The target is a cupin from Acidobacteriota.

Target sequence: MKDEQNTNKPEWLESLDAVIAAPEHHKVLLENERVRVLDTRITPGASTPVHTHRWSSVLYILGMSNFVRFDADGNVVFDSRTAQGLPPAGTILWSPPLPAHFVKNVGDGEIRVISVELKD

Starting nanobody, numbered sequentially along the chain: EVQLVESGGGLVQPGGSLRLSCAASGFTIRFNFLAWFRQAPGKEREGVSGINTGGDSTYYADSVKGRFTISSDNAKNTVYLQMNSLRPEDTAVYYCARSEDWFVSLSSGSYFDYWGKGTLVTVSS

Folding the sequences together gives this model.
């Protein structure tokens, strides 16, 4: 079982792109025709606007704090407080493309992630 | 082709132990979130345990905490579920599942894109 949705792909609206919709949280460090590198920051208590990440990416964790990820309708997708531990700094993760969502930092520290988005 | 193959299920008495294995092929488990779900007859499928093999995070449903341990062997591309102190209510088909997104809840199987066929665990005297 691969996909709970039918064959219809999410529409990647430019207005919802992470750097357009959430510019205070996503700084472009480097961009060319193959990659876009983002410095993502969410300070304690902050919520991002609703945004998307249309490309798969490699994430490098610089700092984590407890967070809640919501879908565009405000339903909880993930609450880090239910996990045993957070990824420590230096952790490398993969992320698939993320449809419209937002994130709230519910912890005491800054969330900081470098992402290398792969434009394929 | 991504495949997940569960093994290790069987019949065991209450208080006994079993170790389930989930052998993965077509991807490297180290960069994925792997989870065990179970479905008892007449019940909805429920998340049991998950492991973020690259970030060293583990997750357990309250009903299994302290009794079940999830682990991985990246060299064998395999995830394990050690089940101790088994109870009749643990009787279910156990499924291994994968998500490429590391930040998803075990509350819904909809976040998991690949599933094994399951292995039956029966806990009965």
């Amino acid at each position: 079982m691969k996909d709970e949705q039918n064959t219809n792909k999410p529409e990647w609206l430019e207005s919802l792109d992470a750097v357009i919709a959430a510019p205070e949280h996503h700084k472009v460090l480097l961009e060319n025709e193959r990659v876009r590198v983002l410095d993502t920051r969410i300070t304690p208590g902050a919520s991002t606007p609703v945004h998307t990440h249309r490309w798969s990416s490699v994430l490098y964790i610089l700092g984590m704090s407890n967070f809640v990820r919501f879908d565009a309708d405000g339903n909880v997708v993930f609450d880090s407080r239910t996990a045993q531990g957070l990824p420590p700094a230096g952790t490398i993760l993969w992320s698939p493309p993320l449809p419209a969502h937002f994130v709230k930092n519910v912890g005491d520290g800054e969330i900081r992630v470098i992402s290398v988005e792969l434009k394929d | 082709e991504v495949q997940l193959v569960e093994s290790g299920g069987g019949l065991v008495q209450p208080g006994g132990s079993l170790r389930l294995s989930c052998a993965a092929s077509g991807f490297t488990i180290r960069f994925n979130f792997l989870a065990w779900f179970r479905q008892a007859p007449g019940k909805e499928r429920e998340g049991v345990s998950g492991i973020n093999t690259g970030g060293d995070s583990t997750y357990y449903a309250d009903s299994v905490k302290g009794r079940f341990t999830i682990s991985s062997d990246n060299a064998k591309n395999t995830v394990y579920l050690q089940m101790n102190s088994l109870r009749p209510e643990d009787t279910a088909v156990y499924y291994c599942a994968r998500s490429e997104d590391w930040f998803v809840s075990l509350s819904s199987g909809s976040y998991f894109d690949y599933w094994g066929k399951g292995t039956l665990v029966t806990v009965s005297s």

All structures and binding effects described here are computed, and none has been measured.

## Round 1: T53 in CDR2

The mutation T53->V leaves computed binding about where it was. Neither threonine nor the similarly sized valine makes a steady contact with the target, so trading a hydroxyl for a methyl group probably has little to act on. The starting nanobody remains the working design.

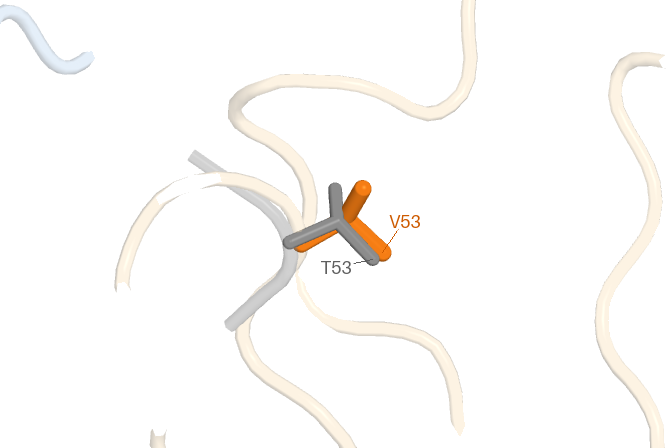
T53->V, with the old side chain in gray and the new one in orange; target residues, blue in the close-ups, are too distant to appear here. Only one of the repeated predictions is pictured each time, with dashes for its possible hydrogen bonds; the discussion ignores those that don't recur across predictions.

## Round 2: V104 in CDR3

V104->L ranks worse and is dropped. The valine only grazes target V77 and F78, and with leucine the model cannot place the binder reliably. A longer side chain may fit poorly here, but there is no dependable structure to check that against.

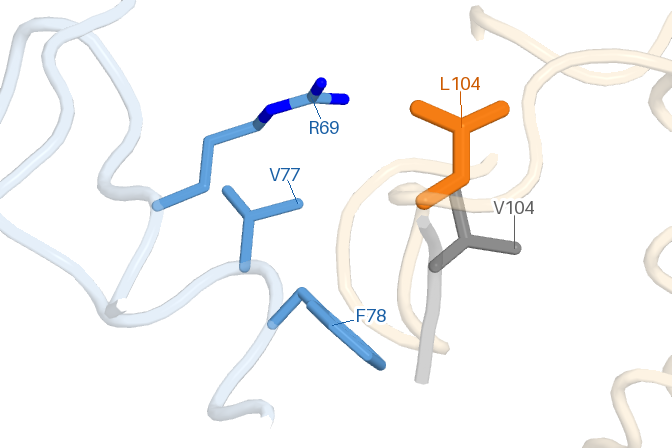
V104->L beside target R69, V77 and F78.

## Round 3: D101 in CDR3

With D101->E, computed binding goes down. The aspartate forms a salt bridge with target R69 and rests against target P96, while the glutamate variant yields no trustworthy pose. Both carry a negative charge, which suggests that its placement matters and that one extra methylene is enough to disturb it. D101 stays.

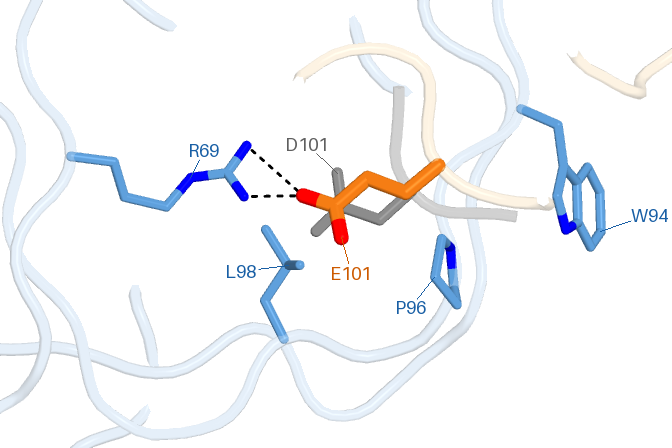
D101->E with target R69, W94, P96 and L98.

## Round 4: W102 in CDR3

W102->M comes out far ahead in the prediction and becomes the working design. Methionine lies against target L93, just as tryptophan does. Elsewhere, binder S105 gains a hydrogen bond to the backbone of target V77, while binder T58 and Y60 lose their contacts with target Q84. A slimmer, more flexible side chain may let the loop settle differently in this design, though the contacts do not clearly explain so large a gain.

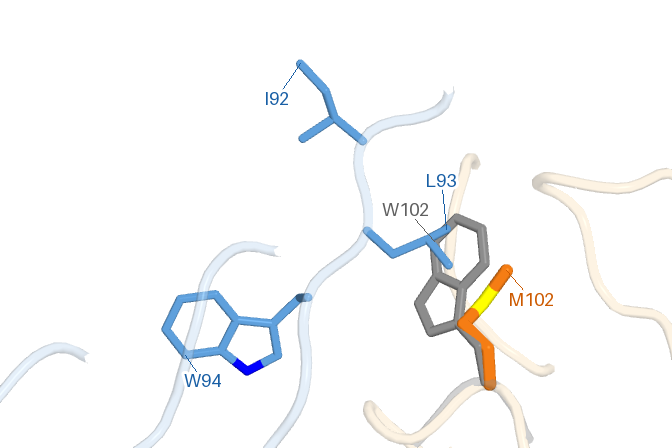
W102->M next to target I92, L93 and W94.

## Round 5: Y111 in CDR3

Y111->L makes the modelled interaction much weaker. The tyrosine ring sits against target V77, which leucine hardly reaches. Hydrophobic character alone seems insufficient without the ring's length and broad face, and the working design keeps Y111.

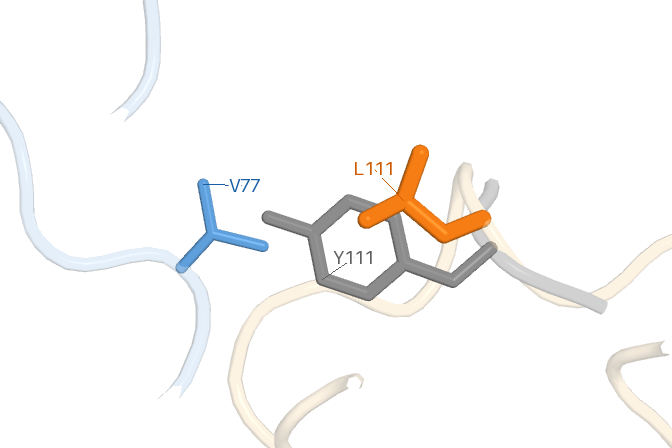
Y111->L beside target V77.

## Round 6: G55 in CDR2

G55->L is favored by the calculation and is carried forward. Glycine has no steady target contact, whereas leucine reaches target F78 and P87. Covering these nonpolar side chains is a plausible source of the gain.

The pose also shifts. Binder S57 now touches target Q84, and binder F103 leans on target R69 while leaving target P87. Binder Y59 and M102 lose their packing with target A83 and L93, respectively.

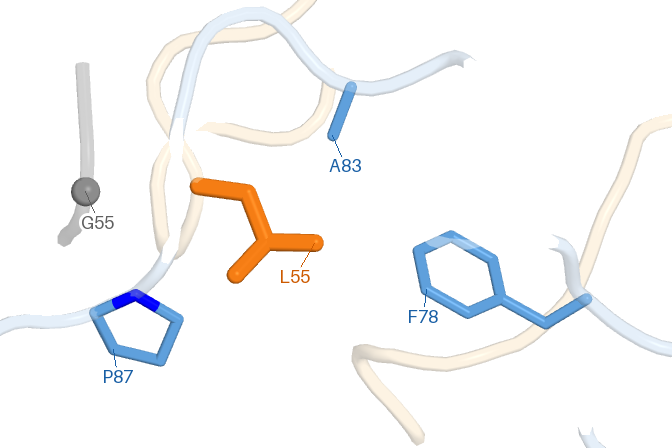
G55->L with target F78, A83 and P87.

## Round 7: L55 in CDR2

L55->D ranks worse, so leucine stays. Aspartate gives up the contacts with target F78 and P87 and finds no steady replacement, as might be expected of a short, charged group beside a nonpolar patch. The hydrogen bond from binder S57 to the backbone of target Q84 also disappears, along with the packing of binder F103 against target R69.

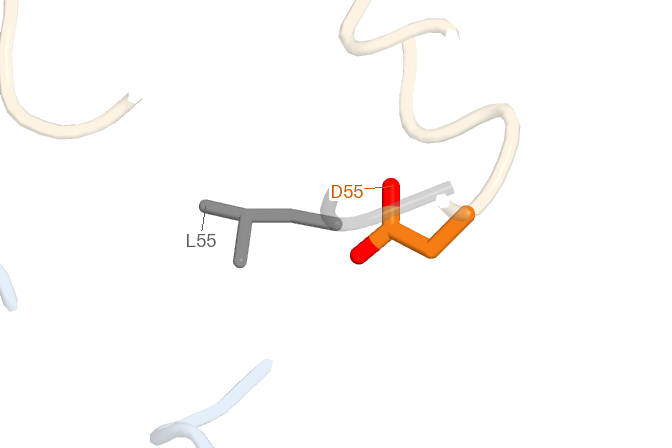
L55->D, with the old binder overlaid on the new pose and no target residue near enough to draw.

## Round 8: F103 in CDR3

After F103->M, computed binding goes down sharply. The phenylalanine nestles among target F67, R69, F78 and L93, and its backbone hydrogen-bonds to that same arginine. With methionine, no reliable pose emerges. A flexible chain probably cannot fill this site as a flat aromatic ring does, and F103 is retained.

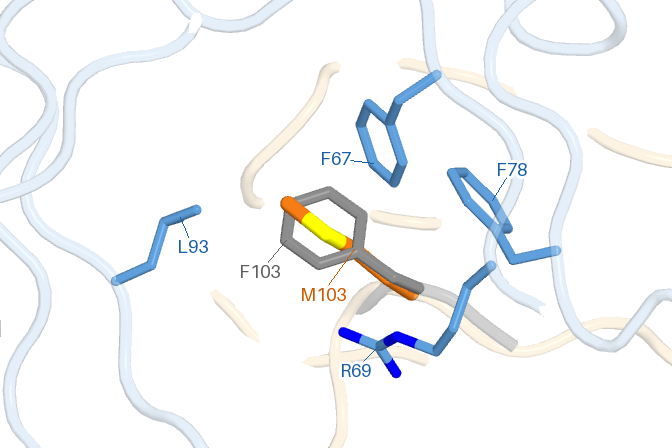
F103->M among target F67, R69, F78 and L93.

## Round 9: L55 in CDR2

L55->R is disfavored by the calculation and is set aside. Arginine makes a hydrogen bond to the backbone of target G85 but loses leucine's contacts with target F78 and P87. Binder S57 again loses its hydrogen bond to target Q84, and binder F103 trades packing against target R69 for target P87. With both charges ranking below leucine, this position appears to prefer a nonpolar side chain.

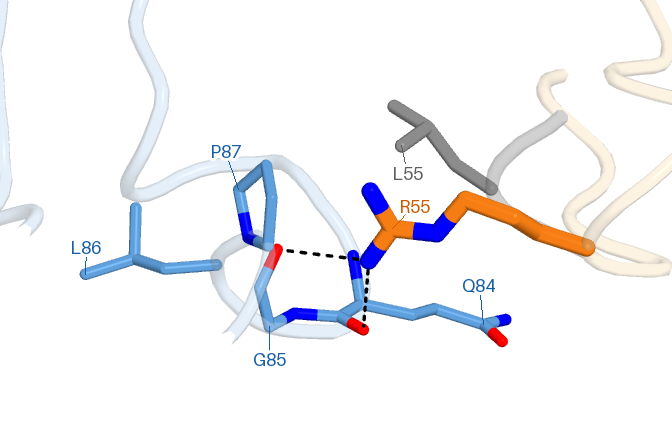
L55->R near target Q84, G85, L86 and P87, with the old binder overlaid on the new pose.

## Round 10: S108 in CDR3

With S108->E, the modelled interaction gets stronger, and the mutation joins the working design. Serine only brushes target V77, and glutamate has no steady target contact at all. The contacts do not explain this improvement.

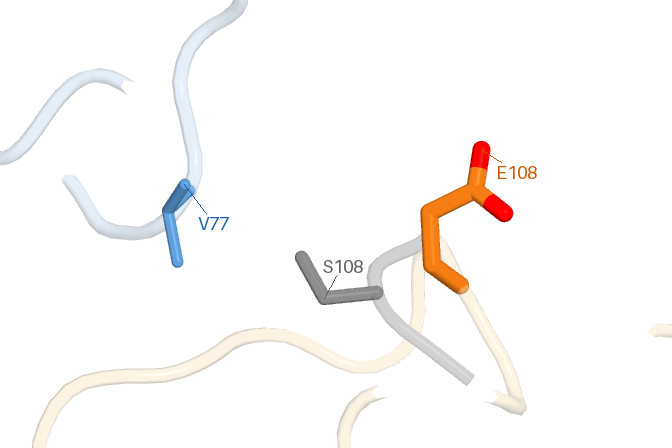
S108->E with target V77.

## Round 11: M102 in CDR3

M102->W ranks about the same, so the working design keeps methionine. By now, methionine makes only glancing contact with target F78, L93 and W94, while tryptophan rests on target T91 and L93. Binder L55 gains contact with target A83, but binder S57 and F103 lose packing against target Q84 and R69, respectively.

These gains and losses may cancel. Methionine's large advantage in round 4 has vanished, which suggests that it depended on the surrounding sequence and pose.

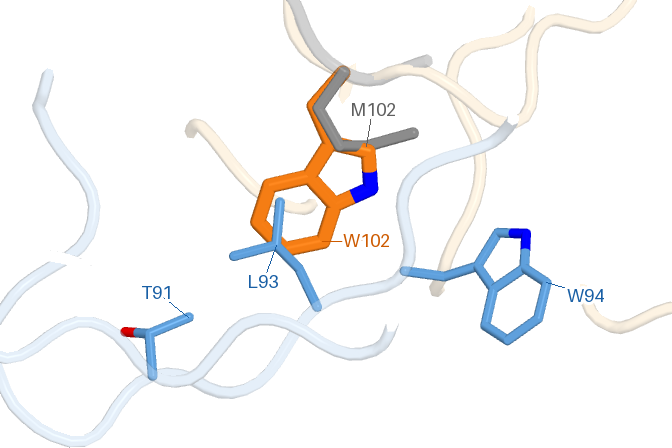
M102->W beside target T91, L93 and W94.

## Round 12: Positions in CDR1 and CDR3

T28->D/M102->W/E108->S/S110->V comes out ahead in the prediction, and all four mutations are carried forward. Tryptophan again replaces methionine's light contacts by settling against target T91 and L93, and binder S57 and F103 lose the same packing as in round 11. Binder positions 28, 108 and 110 have no steady target contact before or after.

M102->W alone made little difference, so the gain seems to need something from the other mutations. None of them can be singled out, and the contacts offer no explanation.

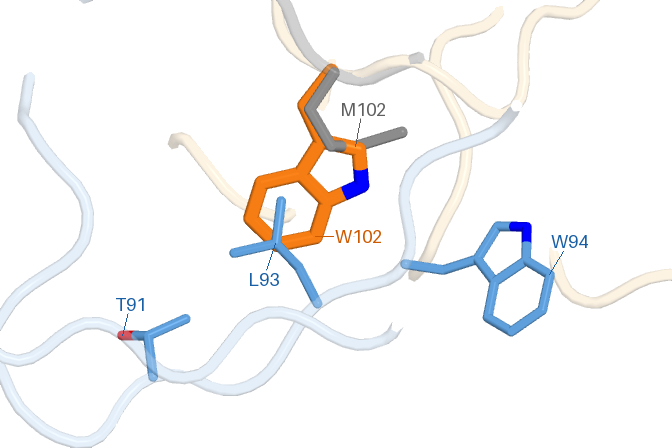
M102->W, one of this round's mutations, with target T91, L93 and W94.

## Round 13: F103 in CDR3

F103->I ranks far worse and is discarded. Isoleucine touches target F67, R69 and F78, but lacks phenylalanine's contact with target L93 and its backbone hydrogen bond to target R69. The pose shifts, bringing binder W102 against target F67 and P87. Meanwhile, binder S57 lets go of target A83 and Q84, and binder E100 leaves target P96.

Two nonpolar replacements have now fallen well short, pointing to the shape of the aromatic ring as the important feature.

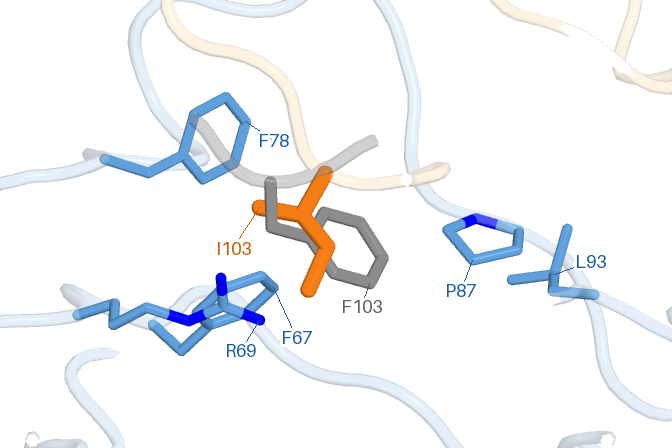
F103->I among target F67, R69, F78, P87 and L93.

## Round 14: Y111 in CDR3

Y111->V sends computed binding far down, and tyrosine stays. Valine touches target N6 instead of target V77. Binder V104 also loses its contact with target V77, and binder S105 loses its backbone-to-backbone hydrogen bond there. Farther away, the hydrogen bond from binder S57 to target Q84 breaks. Together with the leucine result, this suggests that the tyrosine ring helps hold this stretch of CDR3 against the target.

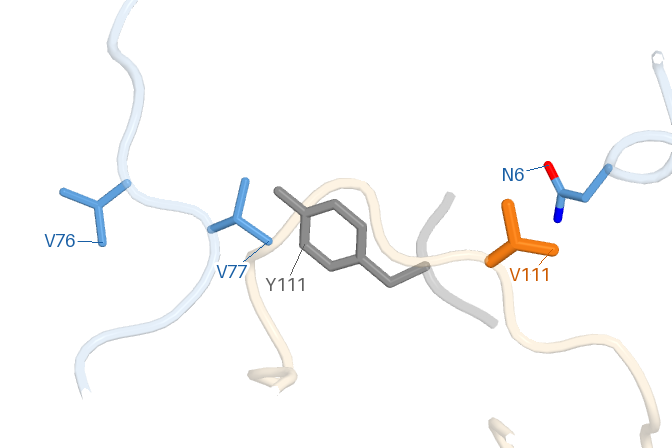
Y111->V with target N6, V76 and V77.

## Round 15: Y59 in CDR2

Y59->N is strongly disfavored by the calculation and is not kept. Tyrosine lies against target T82 and A83, while the smaller, more polar asparagine makes no steady contact. Binder S57 loses its hydrogen bond to the backbone of target Q84 too, so the ring may both supply contact surface and steady its part of CDR2.

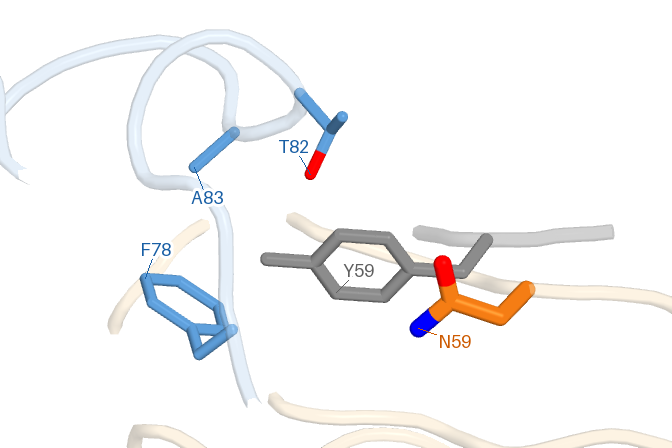
Y59->N beside target F78, T82 and A83.

## Round 16: E100 in CDR3

With E100->L, the modelled interaction gets much weaker, so glutamate remains. Both side chains lie against target W94 and P96, and those local contacts do not account for the drop. The visible losses are in CDR2, where binder S57 leaves target A83 and binder Y59 leaves target T82. Glutamate's charge or unbranched stem may help orient the binder, but that is a tentative reading.

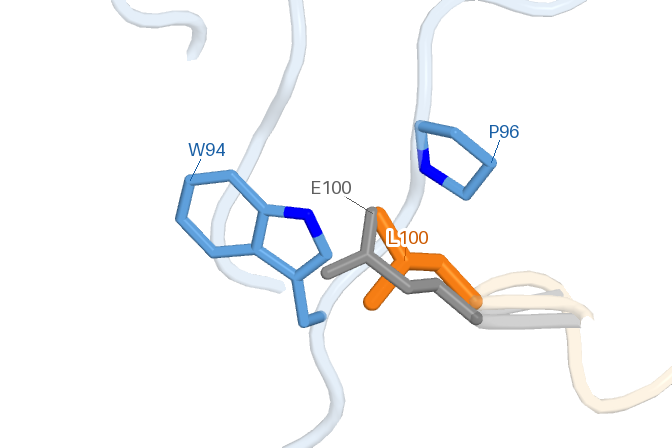
E100->L next to target W94 and P96.

## Round 17: Y59 in CDR2

Y59->M comes out far behind in the prediction, leaving the working design unchanged. Methionine touches target F78 in place of target T82 and A83, and binder F103 picks up target P87. These new contacts apparently do not compensate. Both a polar and a nonpolar replacement abandon tyrosine's partners, which argues that its size and shape matter here.

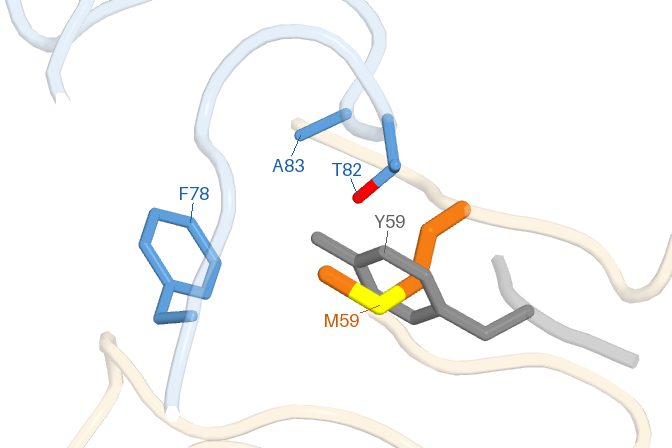
Y59->M with target F78, T82 and A83.

## What this target wants

The best design overall is the one from round 12. It ranks far better than the starting nanobody, and its interface is predicted with confidence. Because positions 102 and 108 return to their original residues, its net mutations are T28->D/G55->L/S110->V.

Final sequence: EVQLVESGGGLVQPGGSLRLSCAASGFDIRFNFLAWFRQAPGKEREGVSGINTGLDSTYYADSVKGRFTISSDNAKNTVYLQMNSLRPEDTAVYYCARSEDWFVSLSSGVYFDYWGKGTLVTVSS

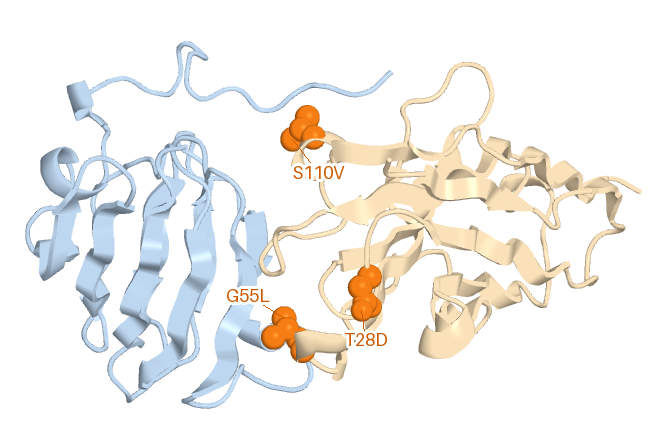
The whole final complex, with the target in pale blue, the binder in pale orange and the side chains that differ from the start as orange spheres.

The predictions favor an interface carried by CDR3 and supported by CDR2, with aromatic rings at three binder positions. F103 fits among target F67, F78 and L93, Y111 covers target V77, and Y59 rests on target T82 and A83. Every nonaromatic replacement tried at these positions lowers computed binding sharply, even when it is hydrophobic.

Early in CDR3, the calculation prefers the existing acidic residues. Binder D101 pairs with target R69 and ranks above the longer glutamate, while binder E100 ranks far above leucine beside target W94 and P96. Binder position 102 is more permissive, accepting tryptophan or methionine near target L93, with their order depending on context. At binder position 104, valine is favored over leucine.

In CDR2, the predictions favor a nonpolar leucine at binder position 55, against target P87, over glycine or either charged residue tried. Two polar links also look worth preserving, although neither binder residue is mutated directly: S105 to the backbone of target V77, and S57 to the backbone of target Q84.

By these predictions, the changes to avoid are removing any of the three rings, lengthening binder D101 or V104, swapping binder E100 for leucine, and placing a charge at binder position 55.